# Recognising a charged helical surface on an SRA1/Sec31 domain

A surface that mixes arginines with small nonpolar side chains poses a chemical problem: a binder must cover the greasy patches without stranding the neighbouring charges away from water. Such a site, on an SRA1/Sec31 domain-containing protein from Cellia, was the target of a 94-residue helical minibinder. All structures and binding outcomes here were computed, and none was measured.

Target sequence: MSGENYRSPTKSHEPGWNDPPPKLTSKSSVTASGGSENTPSREEMFRQIQTVFDEYVQRSEEGRRATVQKRFNLMYQQWTDKKLPEVLEKLIYMLVTALQEQDVNRANAVHRTIVCDHGSVCVMWAPVLRHPIMELQQRGEETGNDDNSIVQPIQ

Starting binder: RREEERRREEEERRRLKQIIKEPIYEFFIFIDEAFDSSGDDDDDDEDILKKLAMVLEFAYEVLGSLENAPPSAIIRAIKEFIALANRLKREFRR

Predicted complex (target, then binder):
């Protein structure tokens, strides 16, 4: 049987990814249940990822835009070259989905997972993924102040 | 008694594994800021990548080896990682 499998490559499917991946299917298939193919391909995921992050680059300050774009381009290159483990590709997609849903807490949790569990692959670009999260967090604070730095009330 | 000690060790081990993730995350933030500060030339980017990958591979090996380690071994590994990360931060500020 699978006596030499160090990583548990069980046949041709991973738990939860073969039939319908629970996360991808619950997000994409819920809305596209009437469609013919609900599971996004790697190329469809990549396109959504680029769309979200390129839009952030357009919103970033002009003095940082080239640097930020360079870091995202590193990730895009690794994705295109298939240098990213499938788990990491899914995590990047989950981060983008959380950003589109404006879910700061989930975006932070996913970003932490990317950095802490896969940092050796993504060291050059994973930190910059935090920038759109911080932008979203600042907007979610809605406080009437410009800096909305009010987490510490003065007594 | 013995069961309570086990629970305390599991809690402490879980806490320490969470603690090491913070320096890892802070190290990634430092890299983001360092690239912003350096601006345009990328001569050091590839060297930085290699050194950072070594640091993170060490941190991940530490995390994996600590699954059943006593809390004192985990604390020592965390301190070693922080010292390495701080040394690399100083080297990269050039």
């Amino acid at each position: 049987m699978s006596g030499e499998n160090y990583r548990s490559p069980t046949k041709s499917h991973e738990p939860g990814w073969n039939d319908p991946p629970p996360k991808l299917t619950s997000k994409s298939s819920v809305t596209a249940s009437g469609g013919s193919e609900n599971t996004p391909s790697r190329e469809e995921m990549f396109r959504q990822i680029q769309t979200v992050f390129d839009e952030y680059v357009q919103r970033s300050e002009e003095g940082r835009r080239a640097t930020v774009q360079k870091r995202f381009n590193l990730m895009y290159q690794q994705w295109t070259d298939k240098k990213l483990p499938e788990v990491l590709e899914k995590l990047i997609y989950m981060l983008v989905t959380a950003l589109q849903e404006q879910d700061v807490n989930r975006a932070n949790a996913v970003h932490r997972t990317i950095v802490c569990d896969h940092g050796s692959v993504c060291v050059m670009w994973a930190p910059v993924l935090r920038h759109p999260i911080m932008e979203l967090q600042q907007r979610g604070e809605e406080t009437g102040n410009d800096d909305n730095s009010i987490v510490q009330p003065i007594q | 008694r013995r069961e309570e000690e086990r629970r305390r060790e599991e809690e402490e081990r879980r806490r320490l594994k969470q603690i090491i993730k913070e320096p890892i995350y802070e190290f990634f933030i430092f890299i983001d800021e360092a690239f912003d500060s350096s601006g345009d030339d990328d001569d050091d980017d590839e060297d930085i990548l290699k050194k950072l990958a070594m640091v993170l591979e060490f941190a991940y090996e530490v995390l994996g080896s600590l699954e059943n380690a006593p809390p004192s071994a985990i604390i020592r590994a965390i301190k070693e990682f922080i010292a390495l990360a701080n040394r690399l931060k100083r080297e990269f500020r050039r």

Initially, the binder's first helix ran past the target's Arg112, Val115, Pro127 and His131, while its second met Gly119, Ser120 and Val123. Each round changed the running best, initially this design. Throughout, substituted positions belong to the binder and their contact partners to the target.

## Round 1

Tyrosine 25 to asparagine, leucine 49 to glutamate, leucine 52 to lysine and leucine 56 to phenylalanine came out behind in the prediction. The variant could not be placed reliably. Tyr25 had covered the target's His111, Arg112 and Val115, and losing its ring may have hurt, as might charging two nonpolar positions.

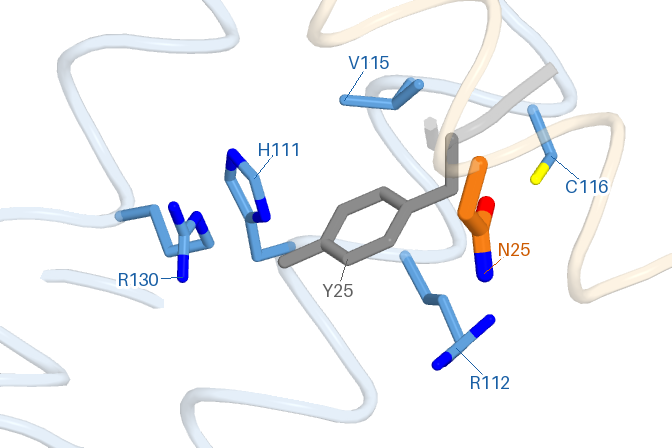
Tyrosine 25 to asparagine, overlaid on the earlier pose near His111, Arg112 and Val115, with the old side chain gray, the new orange and target residues blue. Here and below, any dashes link polar atoms that lie close in one sampled model; the description keeps to bonds found in a majority of the models.

## Round 2

Isoleucine 29 to tyrosine and leucine 49 to methionine were predicted to be tolerated, without benefit. The ring rested on the target's Arg130, as isoleucine had, while position 49 exchanged a glancing contact with Met124 for one with Arg71.

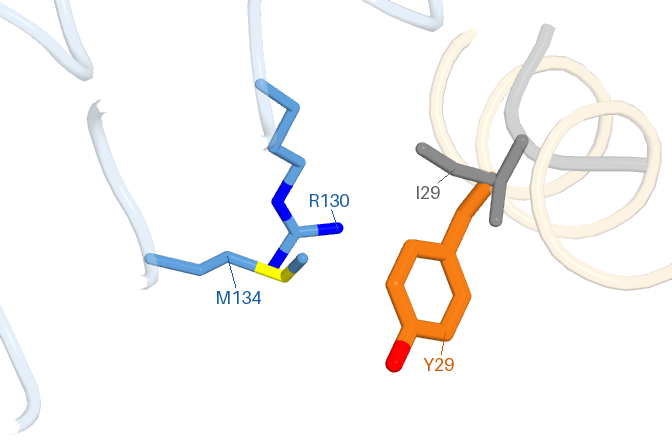
Isoleucine 29 to tyrosine beside the target's Arg130 and Met134.

## Round 3

With leucine 52 to phenylalanine and alanine 53 to leucine, the prediction hardly moved. Leu53 reached the target's Val123 and Met124, which alanine had not, and Phe52 found no lasting partner. The added nonpolar contact brought no evident reward.

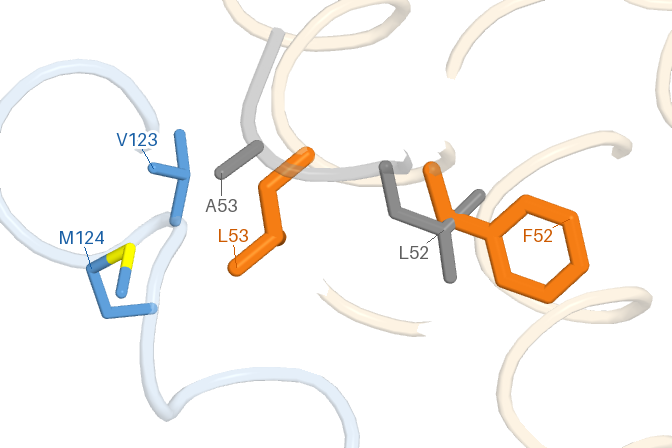
Alanine 53 to leucine and leucine 52 to phenylalanine near the target's Val123 and Met124.

## Round 4

Lysine 21 to asparagine, tyrosine 25 to phenylalanine, aspartate 42 to glutamate and glutamate 57 to lysine came out level in the prediction. Phe25 lost the target's His111 but kept Arg112 and Val115, suggesting that the hydroxyl was dispensable here. Asn21 still met Cys116, Lys57 leaned on Ser120, and Glu42 remained unengaged.

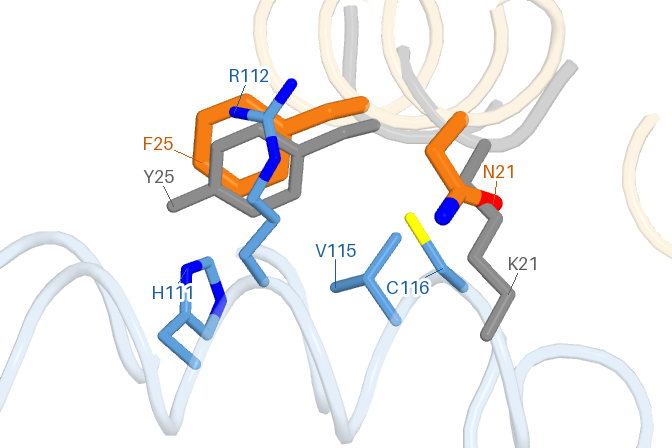
Tyrosine 25 to phenylalanine and lysine 21 to asparagine near the target's Arg112, Val115 and Cys116.

## Round 5

A predicted loss followed phenylalanine 28 to leucine, leucine 52 to isoleucine and tyrosine 60 to tryptophan. No dependable binding arrangement emerged. Phe28 had spanned the target's surface from Val115 to Pro127, and Tyr60 had hydrogen-bonded to the Val115 backbone. Tryptophan may have been too bulky there, but its effect was not isolated.

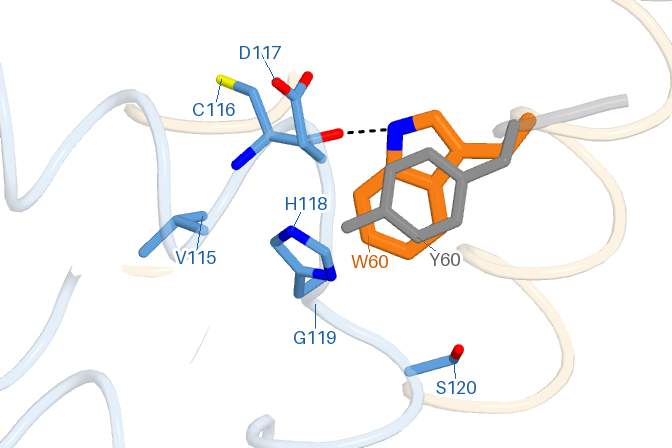
Tyrosine 60 to tryptophan beside the target's Val115, Cys116, Gly119 and Ser120.

## Round 6

Glutamate 22 to alanine, phenylalanine 28 to valine, isoleucine 31 to methionine and tyrosine 60 to valine gave no predicted change. The salt bridge to the target's Arg112 and the backbone hydrogen bond disappeared, and Val28 retained only Val115 and Pro127. New packing, including Met31 and Phe35 on Pro127, perhaps compensated.

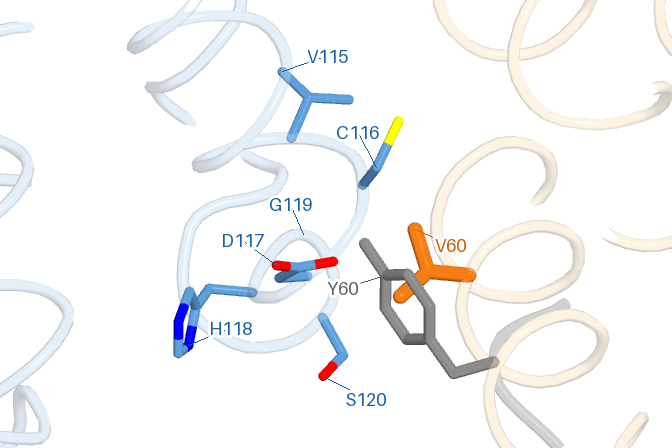
Tyrosine 60 to valine near the target's Val115, Cys116 and Gly119.

## Round 7

Phenylalanine 28 to leucine, tyrosine 60 to phenylalanine and alanine 83 to arginine, in the third helix, were predicted to be neutral. The variant's placement was uncertain, however, so contacts could not explain the tie. The starting design remained the running best.

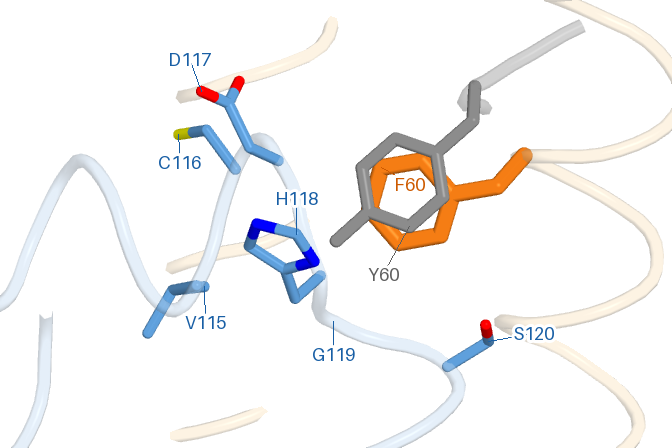
Tyrosine 60 to phenylalanine near the target's Val115, Gly119 and Ser120.

## Round 8

Glutamate 22 to aspartate and aspartate 45 to tyrosine came out ahead in the prediction and were carried forward. The shorter acid preserved the salt bridge to the target's Arg112, while position 45, previously unengaged, packed against Arg71. Aromatic rings suit arginine's flat, charged head, a plausible source of the gain, although neither substitution was tested alone.

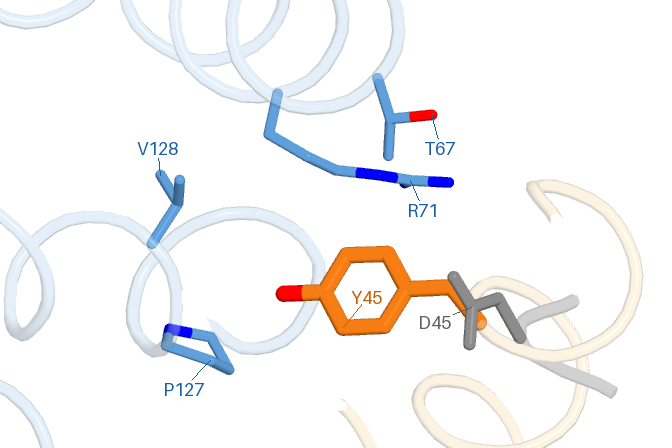
Aspartate 45 to tyrosine near the target's Thr67 and Arg71.

## Round 9

Phenylalanine 28 to asparagine, isoleucine 31 to leucine, aspartate 36 to methionine and tyrosine 60 to phenylalanine produced a large predicted gain, and became part of the running best.

The binder shifted on the target. Asp36 had formed a salt bridge and backbone hydrogen bond with Arg64, whereas Met36 nestled among Arg64, Thr67, Val68 and His131. Its flexible, nonpolar chain probably suited the hydrocarbon portions of these residues. Leu31 gained Pro127, Asn28 kept Val115 and Pro127, and Phe60 remained over Gly119 and Ser120 without tyrosine's backbone hydrogen bonds. Broader packing seemed to outweigh the lost polar bonds, though credit belonged to the whole set.

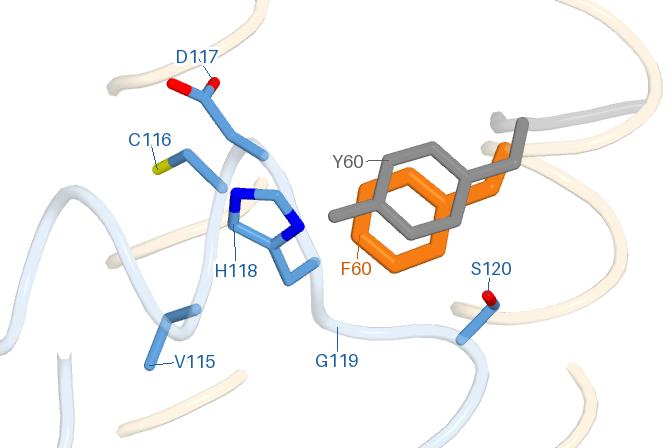
Tyrosine 60 to phenylalanine beside the target's Cys116, Gly119 and Ser120.

## Round 10

Phenylalanine 35 to tyrosine, methionine 36 to glutamine and glutamate 46 to leucine were predicted to be severely damaging. Tyr35 kept the target's Arg71 but lost Met124, Pro127 and Val128, and polar Gln36 only grazed Arg64. Leu46 forfeited salt bridges to Lys70 and Arg71. Packing and charge pairing thus receded together.

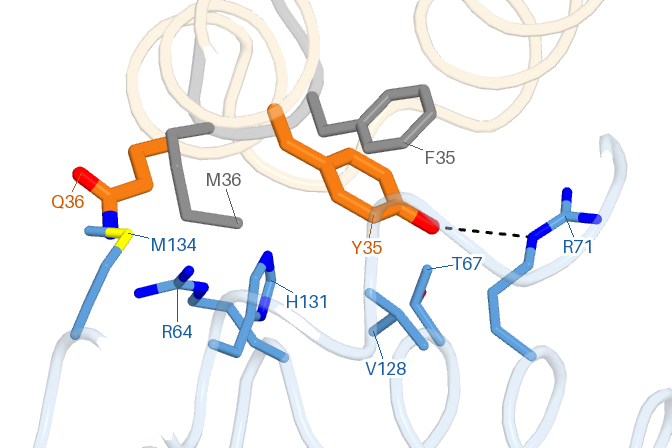
Phenylalanine 35 to tyrosine and methionine 36 to glutamine near the target's Arg64, Arg71 and His131.

## Round 11

Phenylalanine 35 to tyrosine, leucine 56 to alanine and glutamate 57 to proline left the prediction essentially unchanged. Here Tyr35 preserved phenylalanine's packing and hydrogen-bonded to the target's Val123 backbone, pointing to positions 36 and 46 as likelier causes of the preceding loss. Ala56 released Val123, while Pro57 covered Gly119 and Ser120 in place of Phe60.

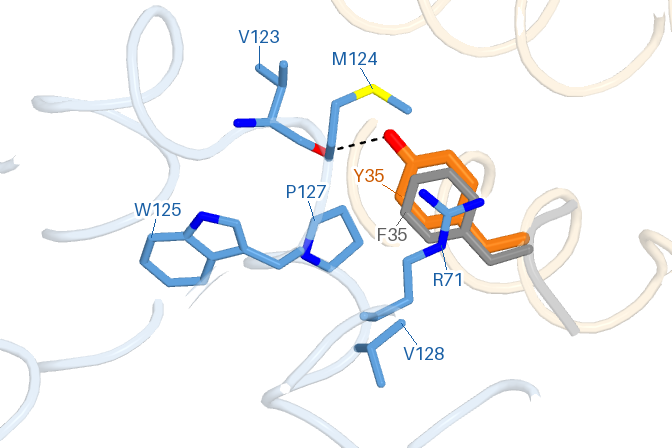
Phenylalanine 35 to tyrosine among the target's Arg71, Val123, Met124 and Pro127.

## Round 12

Neither predicted gain nor loss came from glutamine 18 to arginine and lysine 21 to arginine. Arg21 reproduced lysine's packing on the target's Cys116 and its salt bridge to Asp117, while position 18 still lacked a steady partner.

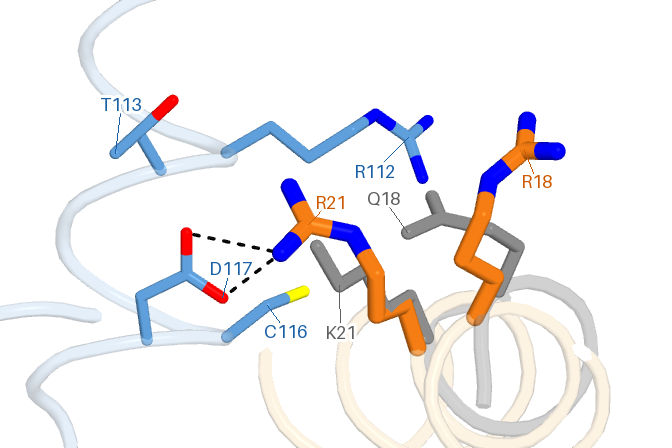
Lysine 21 and glutamine 18 to arginine near the target's Cys116 and Asp117.

## Round 13

Leucine 52 to isoleucine, alanine 53 to isoleucine and methionine 54 to alanine were predicted to be advantageous and entered the running best. Ile53 extended alanine's contact with the target's Val123 to Met124, while positions 52 and 54 stayed unengaged. Elsewhere, Glu57 gained a hydrogen bond to Ser120, Leu63 reached Cys116, and Asp32 lost its salt bridge to Arg130. Since leucine had made similar contacts without benefit in round 3, the gain may have depended on side-chain shape, the shifted pose or the accompanying substitutions.

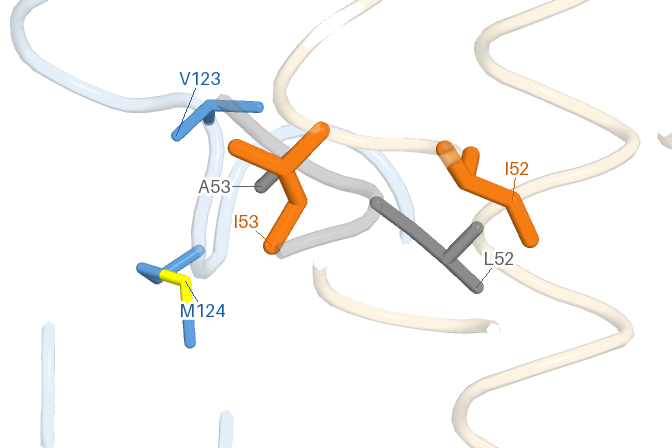
Alanine 53 and leucine 52 to isoleucine near the target's Val123 and Met124.

## Round 14

Glutamine 18 to lysine, aspartate 22 to threonine, phenylalanine 35 to methionine and phenylalanine 60 to methionine fell far behind in the prediction. Thr22 surrendered the salt bridge to the target's Arg112, Met35 missed Pro127, and Met60 traded Val123 for Cys116. Lys18 had no steady contact. Flexible chains may have replaced the flat rings poorly, though the individual costs were unresolved.

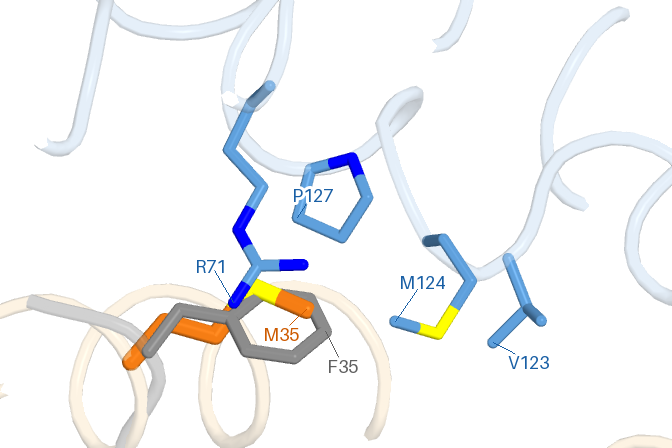
Phenylalanine 35 to methionine near the target's Arg71, Met124 and Pro127.

## Round 15

Leucine 56 to methionine and glutamate 57 to methionine made little predicted difference. Position 56 still just brushed the target's Val123. Met57 replaced the hydrogen bond to Ser120 with packing on Ser120 and Val123, apparently an even exchange.

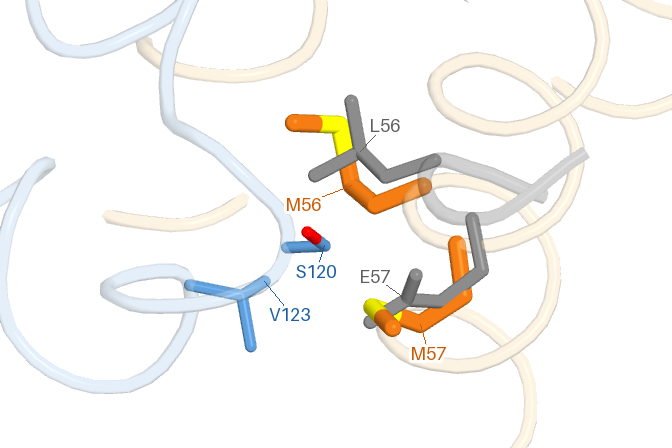
Glutamate 57 and leucine 56 to methionine beside the target's Ser120 and Val123.

## Round 16

A heavy predicted loss accompanied aspartate 32 to isoleucine, phenylalanine 35 to glutamine, methionine 36 to asparagine and leucine 63 to methionine. No reliable pose was found. Isoleucine could not supply Asp32's hydrogen bond to the target's His131, and the amides were probably poor replacements for the nonpolar groups that had covered Val68, Met124 and Pro127.

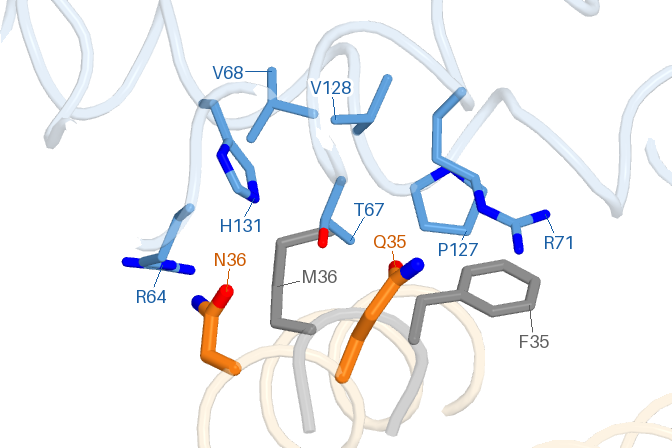
Phenylalanine 35 to glutamine and methionine 36 to asparagine, overlaid on the earlier pose near the target's Val68, Arg71 and Pro127.

## Round 17

Aspartate 22 to tyrosine, methionine 36 to aspartate and glutamate 57 to histidine came out far behind in the prediction. Asp36 formed salt bridges with the target's Arg64 and Arg71 but abandoned Thr67, Val68 and His131, and neighbouring Phe35 lost Pro127. Tyr22 gave up Arg112, while His57 touched Ser120 without a hydrogen bond. Ion pairs, which compete with water, apparently could not repay these losses.

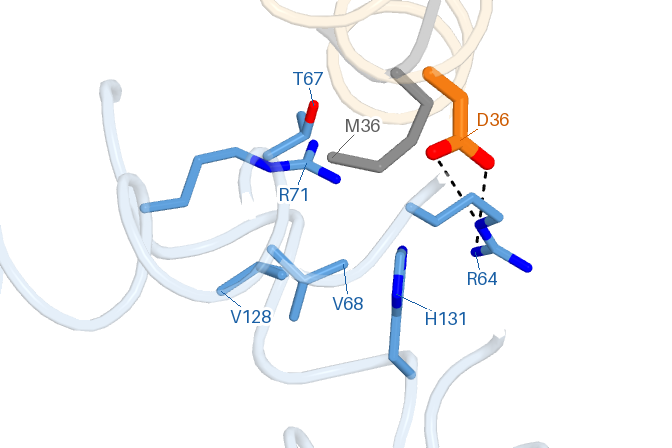
Methionine 36 to aspartate among the target's Arg64, Val68, Arg71 and His131.

## Round 18

Lysine 21 to arginine and aspartate 43 to arginine were predicted to be tolerated, with no advantage. Arg21 again retained the target's Cys116 and Asp117, and position 43 found no steady partner.

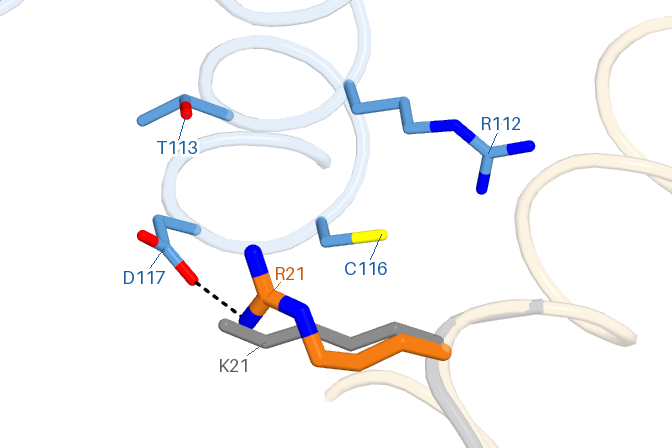
Lysine 21 to arginine beside the target's Cys116 and Asp117.

## What the target favored

The best design, reached in round 13, combined the substitutions of rounds 8, 9 and 13. It came out far ahead of the start in the prediction, with a confidently modelled interface.

Final binder: RREEERRREEEERRRLKQIIKDPIYEFNIFLDEAFMSSGDDDDDYEDILKKIIAVLEFAFEVLGSLENAPPSAIIRAIKEFIALANRLKREFRR

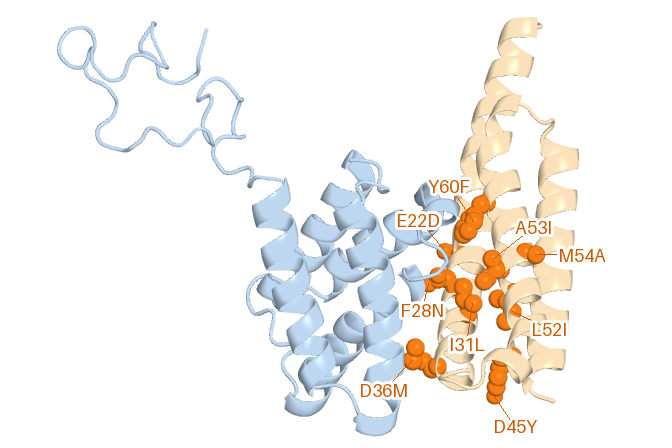
The final complex, with the target pale blue, the binder pale orange and side chains differing from the start as orange spheres.

The predictions favored a nonpolar core, although every substitution was judged in combination. On the binder's first helix, this meant methionine at 36 against the target's Thr67, Val68 and His131, an aromatic ring at 35 over Arg71, Met124 and Pro127, and another at 25 against Arg112 and Val115. Leu31 added cover on Pro127, and position 28 needed no ring. On the second helix, Ile53 covered Val123 and Met124, and Phe60 lay over Gly119 and Ser120. Tyr45, though retained, was not among the final contacts.

Polar partners bordered this core: a base at binder position 21 for the target's Asp117, an acid at 22 for Arg112, and Asp32 for His131. Positions 56 and 57 accepted varied side chains. The predictions argued against combinations that removed the ring at 25 or 35 and, most consistently, those that replaced Met36 with a polar residue, even one offering salt bridges to the surrounding arginines.